# Side-chain swaps in a nanobody against a Methanosphaera zinc ribbon protein

The site on this zinc ribbon domain-containing protein from Methanosphaera sp. poses a mixed chemical problem. Aliphatic and aromatic side chains offer surface to bury, but acidic and basic groups lie close by, and covering those without a partner costs them their contact with water. The structures and outcomes described here are computed predictions that have not been checked by measurement.

Target sequence: MNICQSCSIPLYDKYKGTNKDASLSNEYCKYCYENGEFKEDRTLEEEIEHLIPMYIDDRDISEEEARVELRKILSPLKRWSKN

Starting nanobody: QVQLVESGGGPVEAGGSLRLSCAASGRTSSDIFMAWFRQAPGKEREFLSVLFSDEPPLSIADSVKGRFTMSRDPAKITVYLQMNGLKPEDTAVYYCAARRTRIYSGINDASEYSDWGQGTQVTVSS

The two are predicted to dock like this:
């Protein structure tokens, strides 16, 4: 399964973002990436903190546990691994 | 919040078929993971199948592969579980679940789902 290299969602054609030339991105989804740019200018740590509230609502875990898990999920992705 | 209502359960003879439905409502996006689980008496919830949005199922449990098919109505947030060749060991409460995060990781794990229906009983007699 191809996934968004910023937020890990499944990257079906209808969820692909757009490059600057309006072509579909094969790496980033439309929620993260538009017109060749990321929609939010965040560090990995900021993205993890942004996701924690929703991630905890889905799970019975602490914020620290959620932070650890989200780092494992996101840090290997292309957007975040080249820092 | 996603509110989930399962229907379509009931008694059925071995070898028979049932189609379960799960209607999702609320102000959430249709771009969510939705899954079917089941729980037999005295057992933990067992993953059956999951899909994202209106796309084909991403996986199905080996225990039901070839017999159960998950699908979604492309016009609304309603998912189905078509169950064929039912066996007494399929007797369980069947649950529909949804999660708000779109993260692909952990999609087969019940602990990753925040929104659950009340369940529908399927009882397979021999």
């Amino acid at each position: 399964m191809n996934i968004c290299q910023s937020c890990s969602i499944p990257l079906y054609d209808k969820y692909k973002g757009t490059n600057k030339d309006a072509s579909l991105s094969n790496e980033y989804c439309k929620y993260c990436y538009e017109n060749g740019e990321f929609k939010e200018d965040r560090t990995l740590e900021e993205e993890i903190e942004h996701l924690i509230p929703m991630y905890i609502d889905d799970r019975d875990i602490s914020e620290e546990e959620a932070r650890v898990e989200l780092r494992k999920i996101l840090s290997p992705l292309k957007r975040w691994s080249k820092n | 919040q996603v509110q989930l209502v399962e229907s379509g359960g009931g008694p059925v003879e071995a070898g028979g078929s049932l189609r379960l439905s799960c209607a999702a409502s609320g102000r959430t996006s249709s771009d969510i993971f939705m899954a079917w689980f089941r729980q037999a008496p005295g057992k933990e919830r067992e993953f059956l199948s999951v899909l994202f949005s209106d796309e084909p199922p991403l996986s199905i449990a080996d225990s039901v592969k070839g017999r159960f098919t998950m699908s979604r109505d492309p016009a609304k947030i309603t998912v189905y579980l078509q169950m064929n060749g039912l066996k007494p060991e399929d007797t369980a409460v069947y649950y529909c679940a949804a999660r708000r995060t779109r993260i692909y990781s952990g999609i087969n794990d019940a602990s990753e789902y925040s929104d659950w229906g009340q369940g529908t009983q399927v009882t397979v007699s021999s």

Numbering is sequential along each chain and follows no antibody scheme. Every swap is in the binder. Each candidate is built from and compared with the reference, the best design so far.

## Y104D

The binder's Y104, in CDR3, lies against target M1, I3 and P10 and forms a main-chain hydrogen bond with S8. Y104D is predicted to be a far worse binder. No reliable bound structure emerges, probably because a short, charged side chain is ill suited to this nonpolar patch.

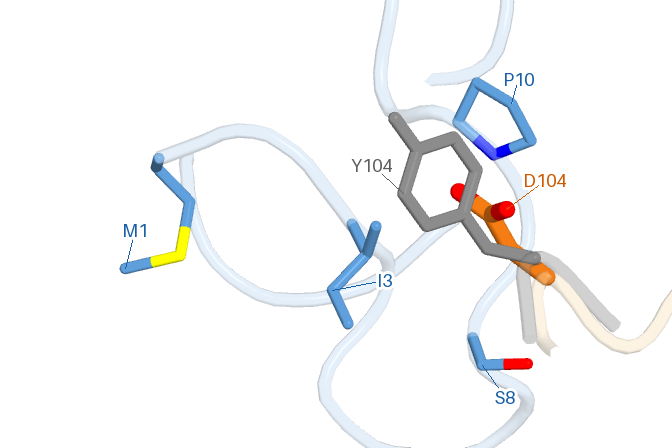
Y104D beside target M1, I3, S8 and P10, with the old side chain in gray, the new one in orange and target residues in blue. These views use one predicted model apiece and draw its polar contacts as dashes; the text follows the consensus of the predictions, so the two can differ.

## I103P

The neighboring I103 rests on the target's helical residues Y55 and I73. All told, the I103P variant is predicted to bind much more weakly. Its placement is uncertain. Proline has less reach than isoleucine and constrains the backbone, and either property could spoil the fit.

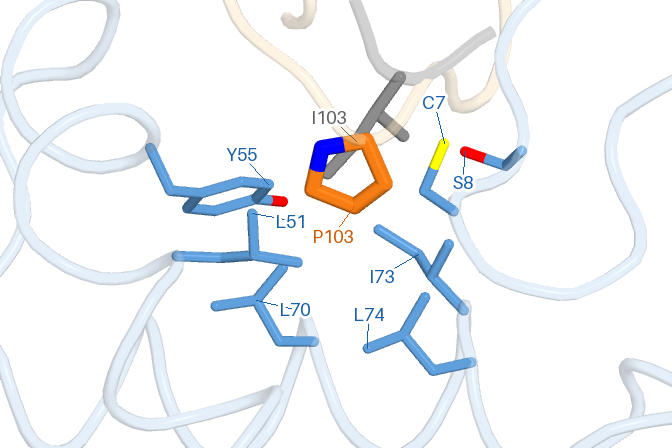
I103P among target residues including Y55, L70 and I73.

## E55L

In CDR2, E55 contacts target Y12 and forms a salt bridge with K14. After E55L, the binder is expected to bind far more loosely. The model cannot place it with confidence. Leucine could still cover an aromatic ring, so the missing carboxylate near the lysine is a plausible cause.

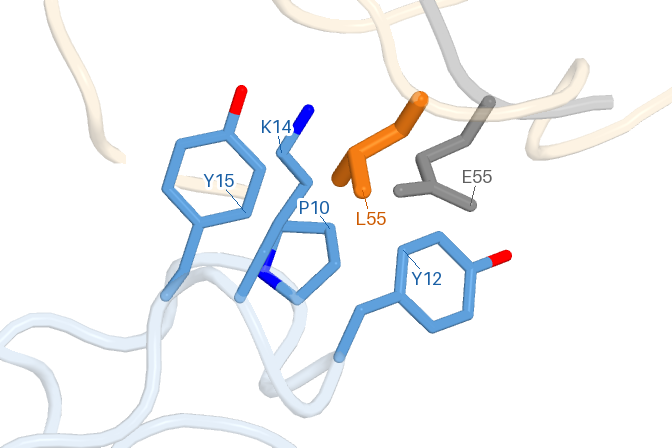
E55L with target P10, Y12, K14 and Y15.

## D54Q/I103G

The binder's D54 also pairs with target K14, while I103 contacts target Y55 and I73. With both swapped, the predicted hold on the target is much looser. No dependable complex results. A charge and a hydrophobic side chain disappear together, so their costs cannot be separated.

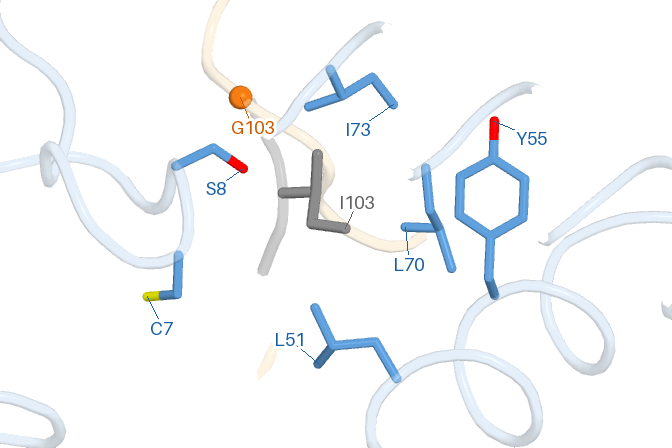
The I103G swap near target Y55, L70 and I73.

## F52I/T101N

F52 in CDR2 lies against target P10, Y12 and Y15, and T101 in CDR3 makes a backbone hydrogen bond to target D58. F52I/T101N is predicted to be a better binder and becomes the reference.

I52 only grazes the two tyrosines, while N101 keeps the backbone bond and adds contact with target M54. That contact may contribute, although this comparison cannot credit either swap alone.

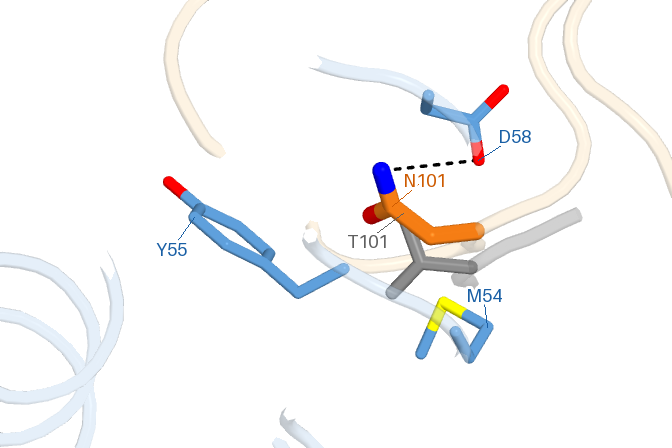
The T101N swap with target M54, Y55 and D58.

## N101L

N101 now touches target M54 and bonds through its backbone to D58. Overall, the N101L variant is predicted to bind much more weakly. It has no well-defined binding mode. Leucine resembles asparagine in shape but cannot hydrogen-bond through its side chain, which suggests that the amide matters here.

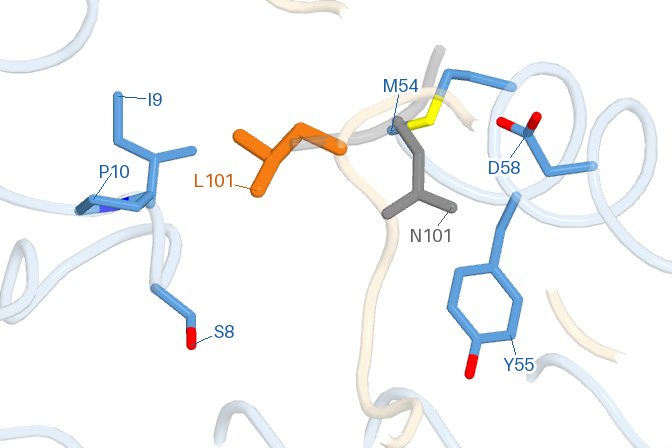
N101L laid onto the earlier design's pose, near target M54, Y55 and D58.

## S114N

S114, late in CDR3, sits against target D58 and hydrogen-bonds to it. After S114N, binding is expected to be far looser. The predicted placement is unreliable. Asparagine can also donate hydrogen bonds, so its greater bulk beside the target loop is the likelier problem.

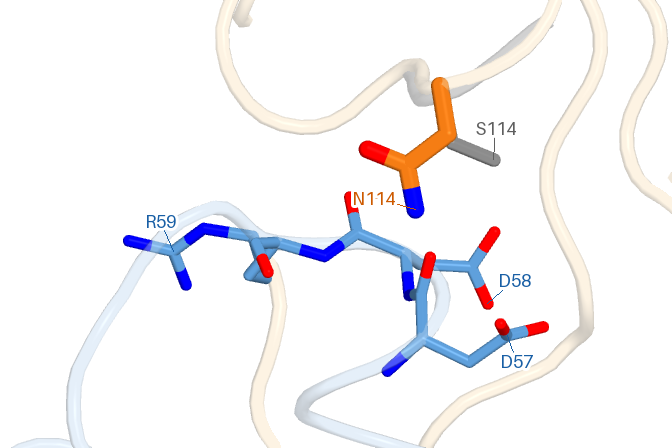
S114N laid onto the earlier design's pose, beside target D57, D58 and R59.

## N101T

This swap restores the starting threonine in place of N101, the contact for target M54 and D58, while retaining I52. The modelled grip on the target is much looser, with no credible bound structure. Asparagine therefore appears important when I52 is present, perhaps because its amide reaches farther than threonine's hydroxyl.

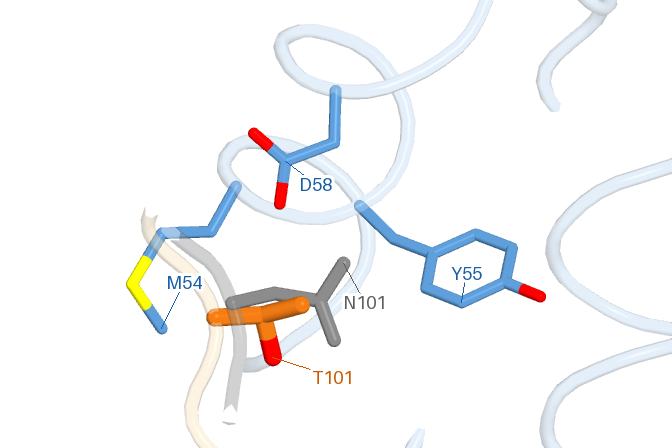
N101T with target M54, Y55 and D58.

## R102V

R102 in CDR3 lies along target I9 and Y31 and hydrogen-bonds to that tyrosine. R102V is predicted to be a far worse binder. The model settles on no trustworthy arrangement. Arginine combines a long aliphatic stem with a polar tip, and valine probably cannot span the same surface.

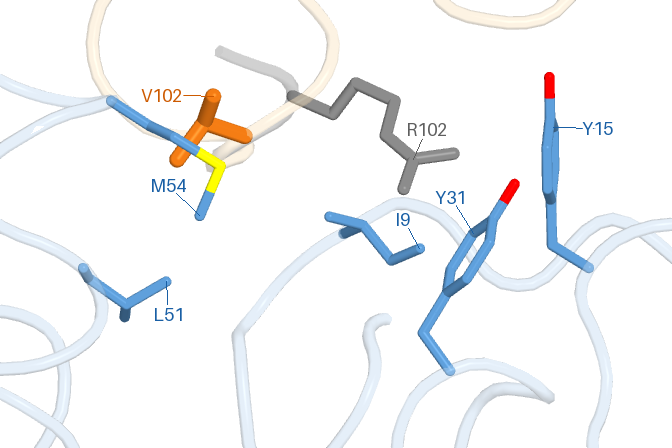
R102V among target residues including I9, Y15 and Y31.

## E55T

In the current reference, the binder's E55 contacts target Y12 but no longer forms a salt bridge with K14. On balance, the E55T variant is predicted to bind more weakly.

T55 still touches Y12, so the contacts do not explain the decline. Longer-range attraction between glutamate and the target lysine would fit both this result and E55L.

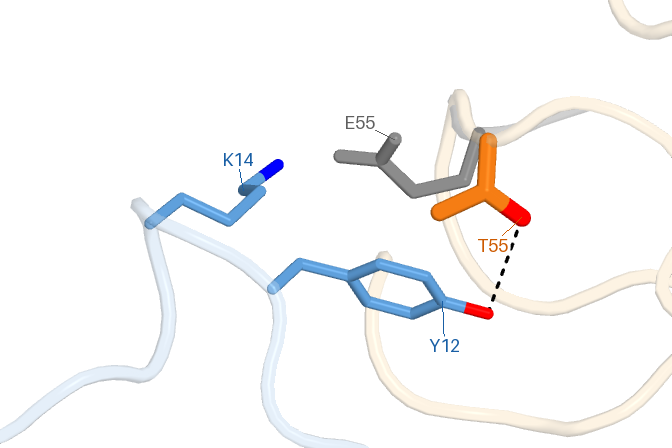
E55T beside target Y12 and K14.

## S105Y/S111T

Within CDR3, S105 rests on target I73, and S111 only brushes target D58 and R59. After S105Y/S111T, the binder is expected to bind far more loosely. No convincing complex is obtained. The tyrosine ring may crowd the target helix, but the threonine could share responsibility.

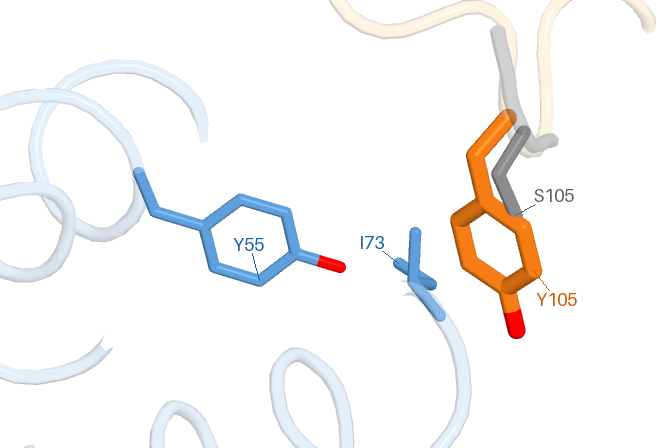
The S105Y swap laid onto the earlier design's pose, near target Y55 and I73.

## Y104I/E112Q

Y104 covers target M1, I3 and P10 and bonds to the S8 backbone. E112, also in CDR3, forms a salt bridge with target R59 but sits near the like-charged E69. With both swaps, the predicted hold is tighter, and this candidate becomes the reference.

I104 gives up M1 but retains I3, P10 and the backbone bond. Q112 hydrogen-bonds to R59 and stays against it. Isoleucine plausibly preserves the nonpolar fit while glutamine relieves repulsion from E69, though neither swap is tested alone.

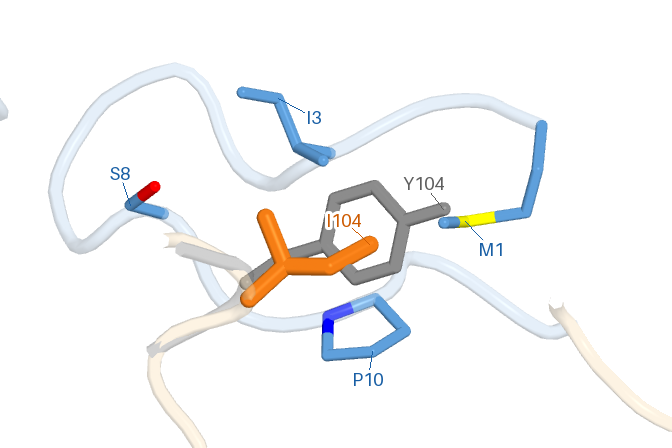
The Y104I swap with target M1, I3, S8 and P10.

## S53Y/I103T

S53 in CDR2 touches and hydrogen-bonds to target K14, and I103 sits on target Y55 and I73. S53Y/I103T is predicted to be a far worse binder. Its position on the target is unresolved. Crowding by tyrosine and a polar hydroxyl in a hydrophobic contact are both possible causes.

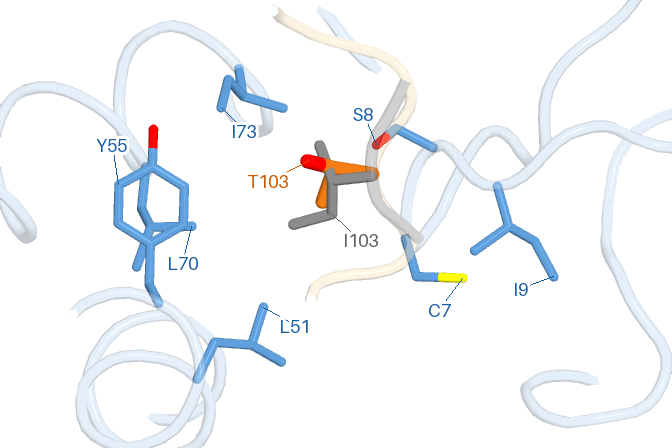
The I103T swap among target residues including Y55, L70 and I73.

## P56E/N101L

P56 in CDR2 makes only marginal contact with target Y12. N101 lies against target M54 and D58, with a backbone bond to the latter. Taken together, P56E/N101L is predicted to bind much more weakly, and it yields no reliable complex. N101L alone behaves similarly in an earlier reference, so little can be inferred about P56E.

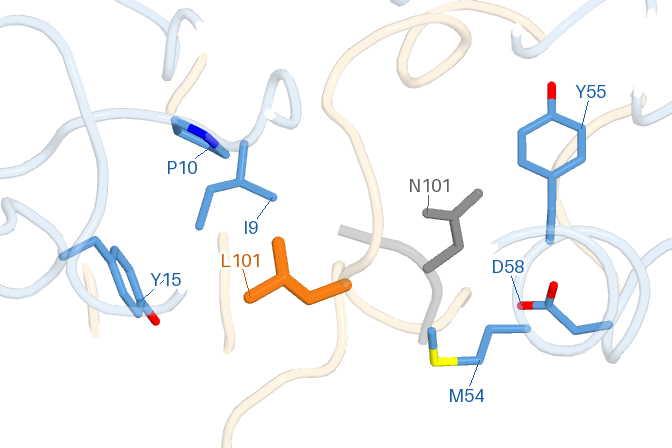
The N101L swap near target M54, Y55 and D58.

## R100G

R100 in CDR3 forms salt bridges with target D57 and D58 and a backbone hydrogen bond to D58. After R100G, the binder is expected to bind more loosely.

G100 makes a backbone bond to target D57, and the binder's S114 trades its bond with D58 for one to the D57 backbone. The binder's D115 also loses its unfavorable proximity to D58. These adjustments apparently fail to compensate for the lost charge pairing.

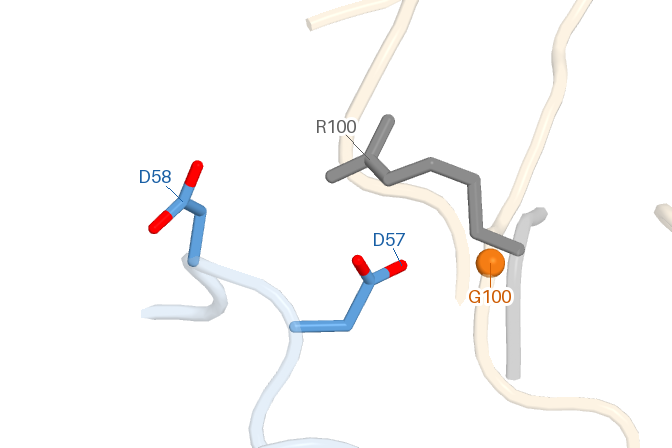
R100G beside target D57 and D58.

## P56W/R100I

This candidate replaces P56, at the edge of target Y12, and R100, the partner of target D57 and D58. The computed hold on the target is far looser. No dependable binding mode appears. Losing the arginine probably contributes, as R100G suggests, while the effect of tryptophan remains unknown.

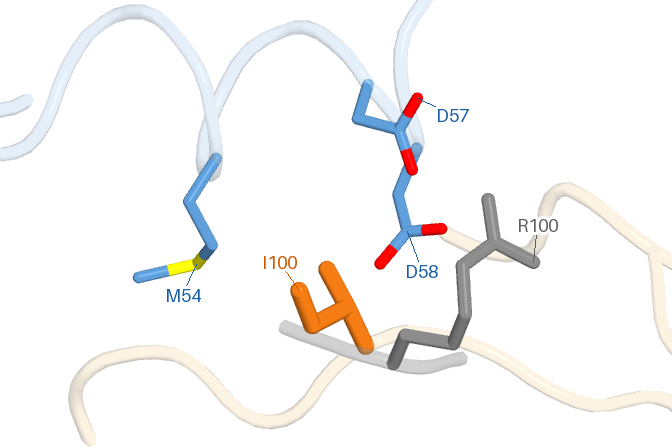
The R100I swap laid onto the earlier design's pose, near target M54, D57 and D58.

## N101V/I104Y

N101 contacts target M54 and D58, while I104 covers target I3 and P10 and bonds to the S8 backbone. N101V/I104Y is predicted to be a far worse binder.

The binder shifts on the target. V101 touches target M54 and Y55 and keeps the backbone bond to D58, while Y104 lies on target S8, I9 and P10, still bonded to S8. The binder's F33, I52 and P56 gain contacts, but its D31 in CDR1 loses those with target K14 and Y15. That loss may outweigh the gains, and neither swap can be singled out.

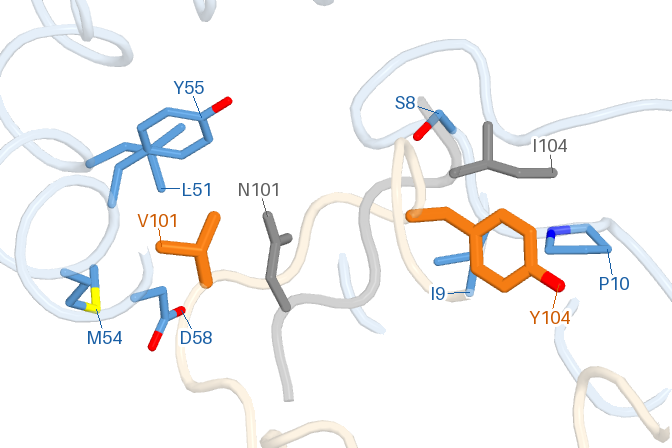
N101V/I104Y among target residues including S8, I9, P10, M54, Y55 and D58.

## S114G

S114 rests against target D58 and hydrogen-bonds to it. All told, the S114G variant is predicted to bind much more strongly, and it becomes the reference.

G114 scarcely meets target D58 and R59, but other contacts reorganize. The binder's R100 moves its backbone bond from target D58 to D57 and settles against that residue, and N101 gains a hydrogen bond to the target's Y55 backbone. R102 loses its bond to target Y31, and Q112 lies less closely against R59. Glycine's small size or flexibility probably lets CDR3 seat better, consistent with the poor result for the bulkier asparagine.

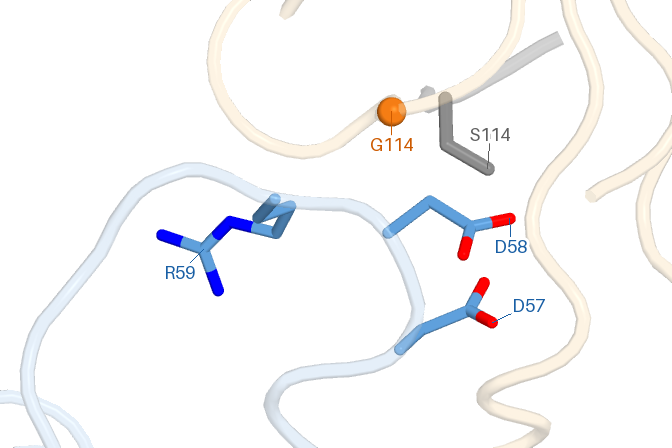
S114G beside target D57, D58 and R59.

## S111D

S111 now hydrogen-bonds through its backbone to target R59. After S111D, the binder is expected to bind about as before, and the reference is unchanged. D111 keeps the same bond, which probably depends little on the side chain.

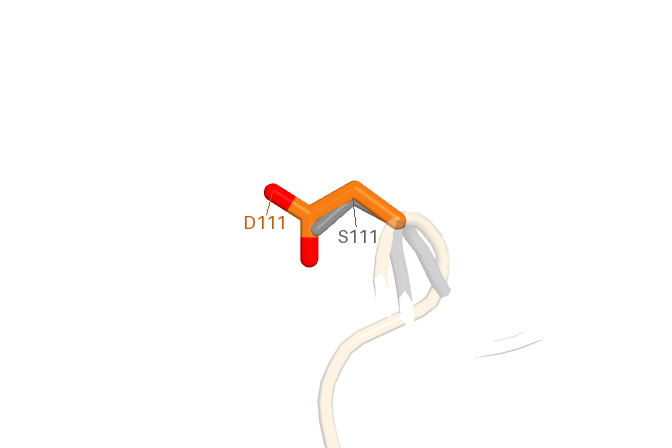
S111D, with no target residue close enough to be drawn.

## The resulting design

The best design carries F52I/T101N/Y104I/E112Q/S114G. It is predicted to bind far better than the starting nanobody, and its interface is modelled with confidence.

Final sequence: QVQLVESGGGPVEAGGSLRLSCAASGRTSSDIFMAWFRQAPGKEREFLSVLISDEPPLSIADSVKGRFTMSRDPAKITVYLQMNGLKPEDTAVYYCAARRNRIISGINDASQYGDWGQGTQVTVSS

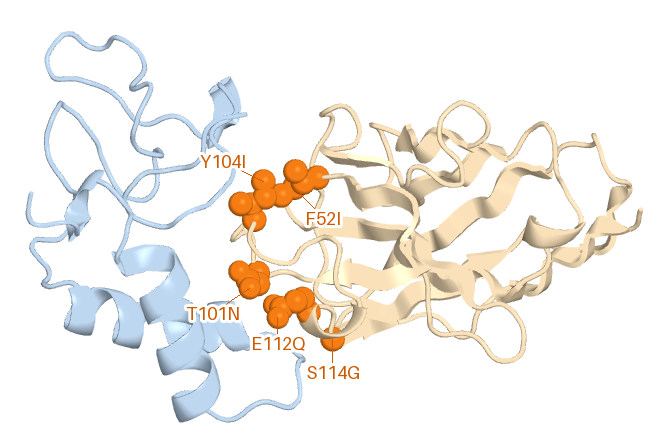
The whole final complex, with the target in pale blue, the binder in pale orange and side chains that differ from the start as orange spheres.

## What the target wants from a binder

The predictions favor an interface carried mainly by CDR3, with a hydrophobic center. Isoleucine at binder position 103 covers target S8, M54, Y55 and I73, and a nonpolar residue at 104 covers target M1, I3 and P10 while bonding to the S8 backbone. The long R102 side chain spans target I9 and Y31.

Around the target's D57 to R59 loop, they favor arginine at binder position 100 for the aspartates, asparagine at 101 for the nearby Y55 backbone, and glycine at 114 to leave room. Neutral glutamine at 112 suits the spot between target R59 and E69, although it is tested only alongside I104. Binder position 111 accepts either serine or aspartate.

In CDR1 and CDR2, the favored design presents D31 and S53 to target K14, with D31 also engaging Y15, F33 on P10 and E55 on Y12. The predictions argue against charge at binder position 104, proline at 103, added bulk at 114, and replacing R100, N101, R102 or E55 with the shorter or less polar residues tried here.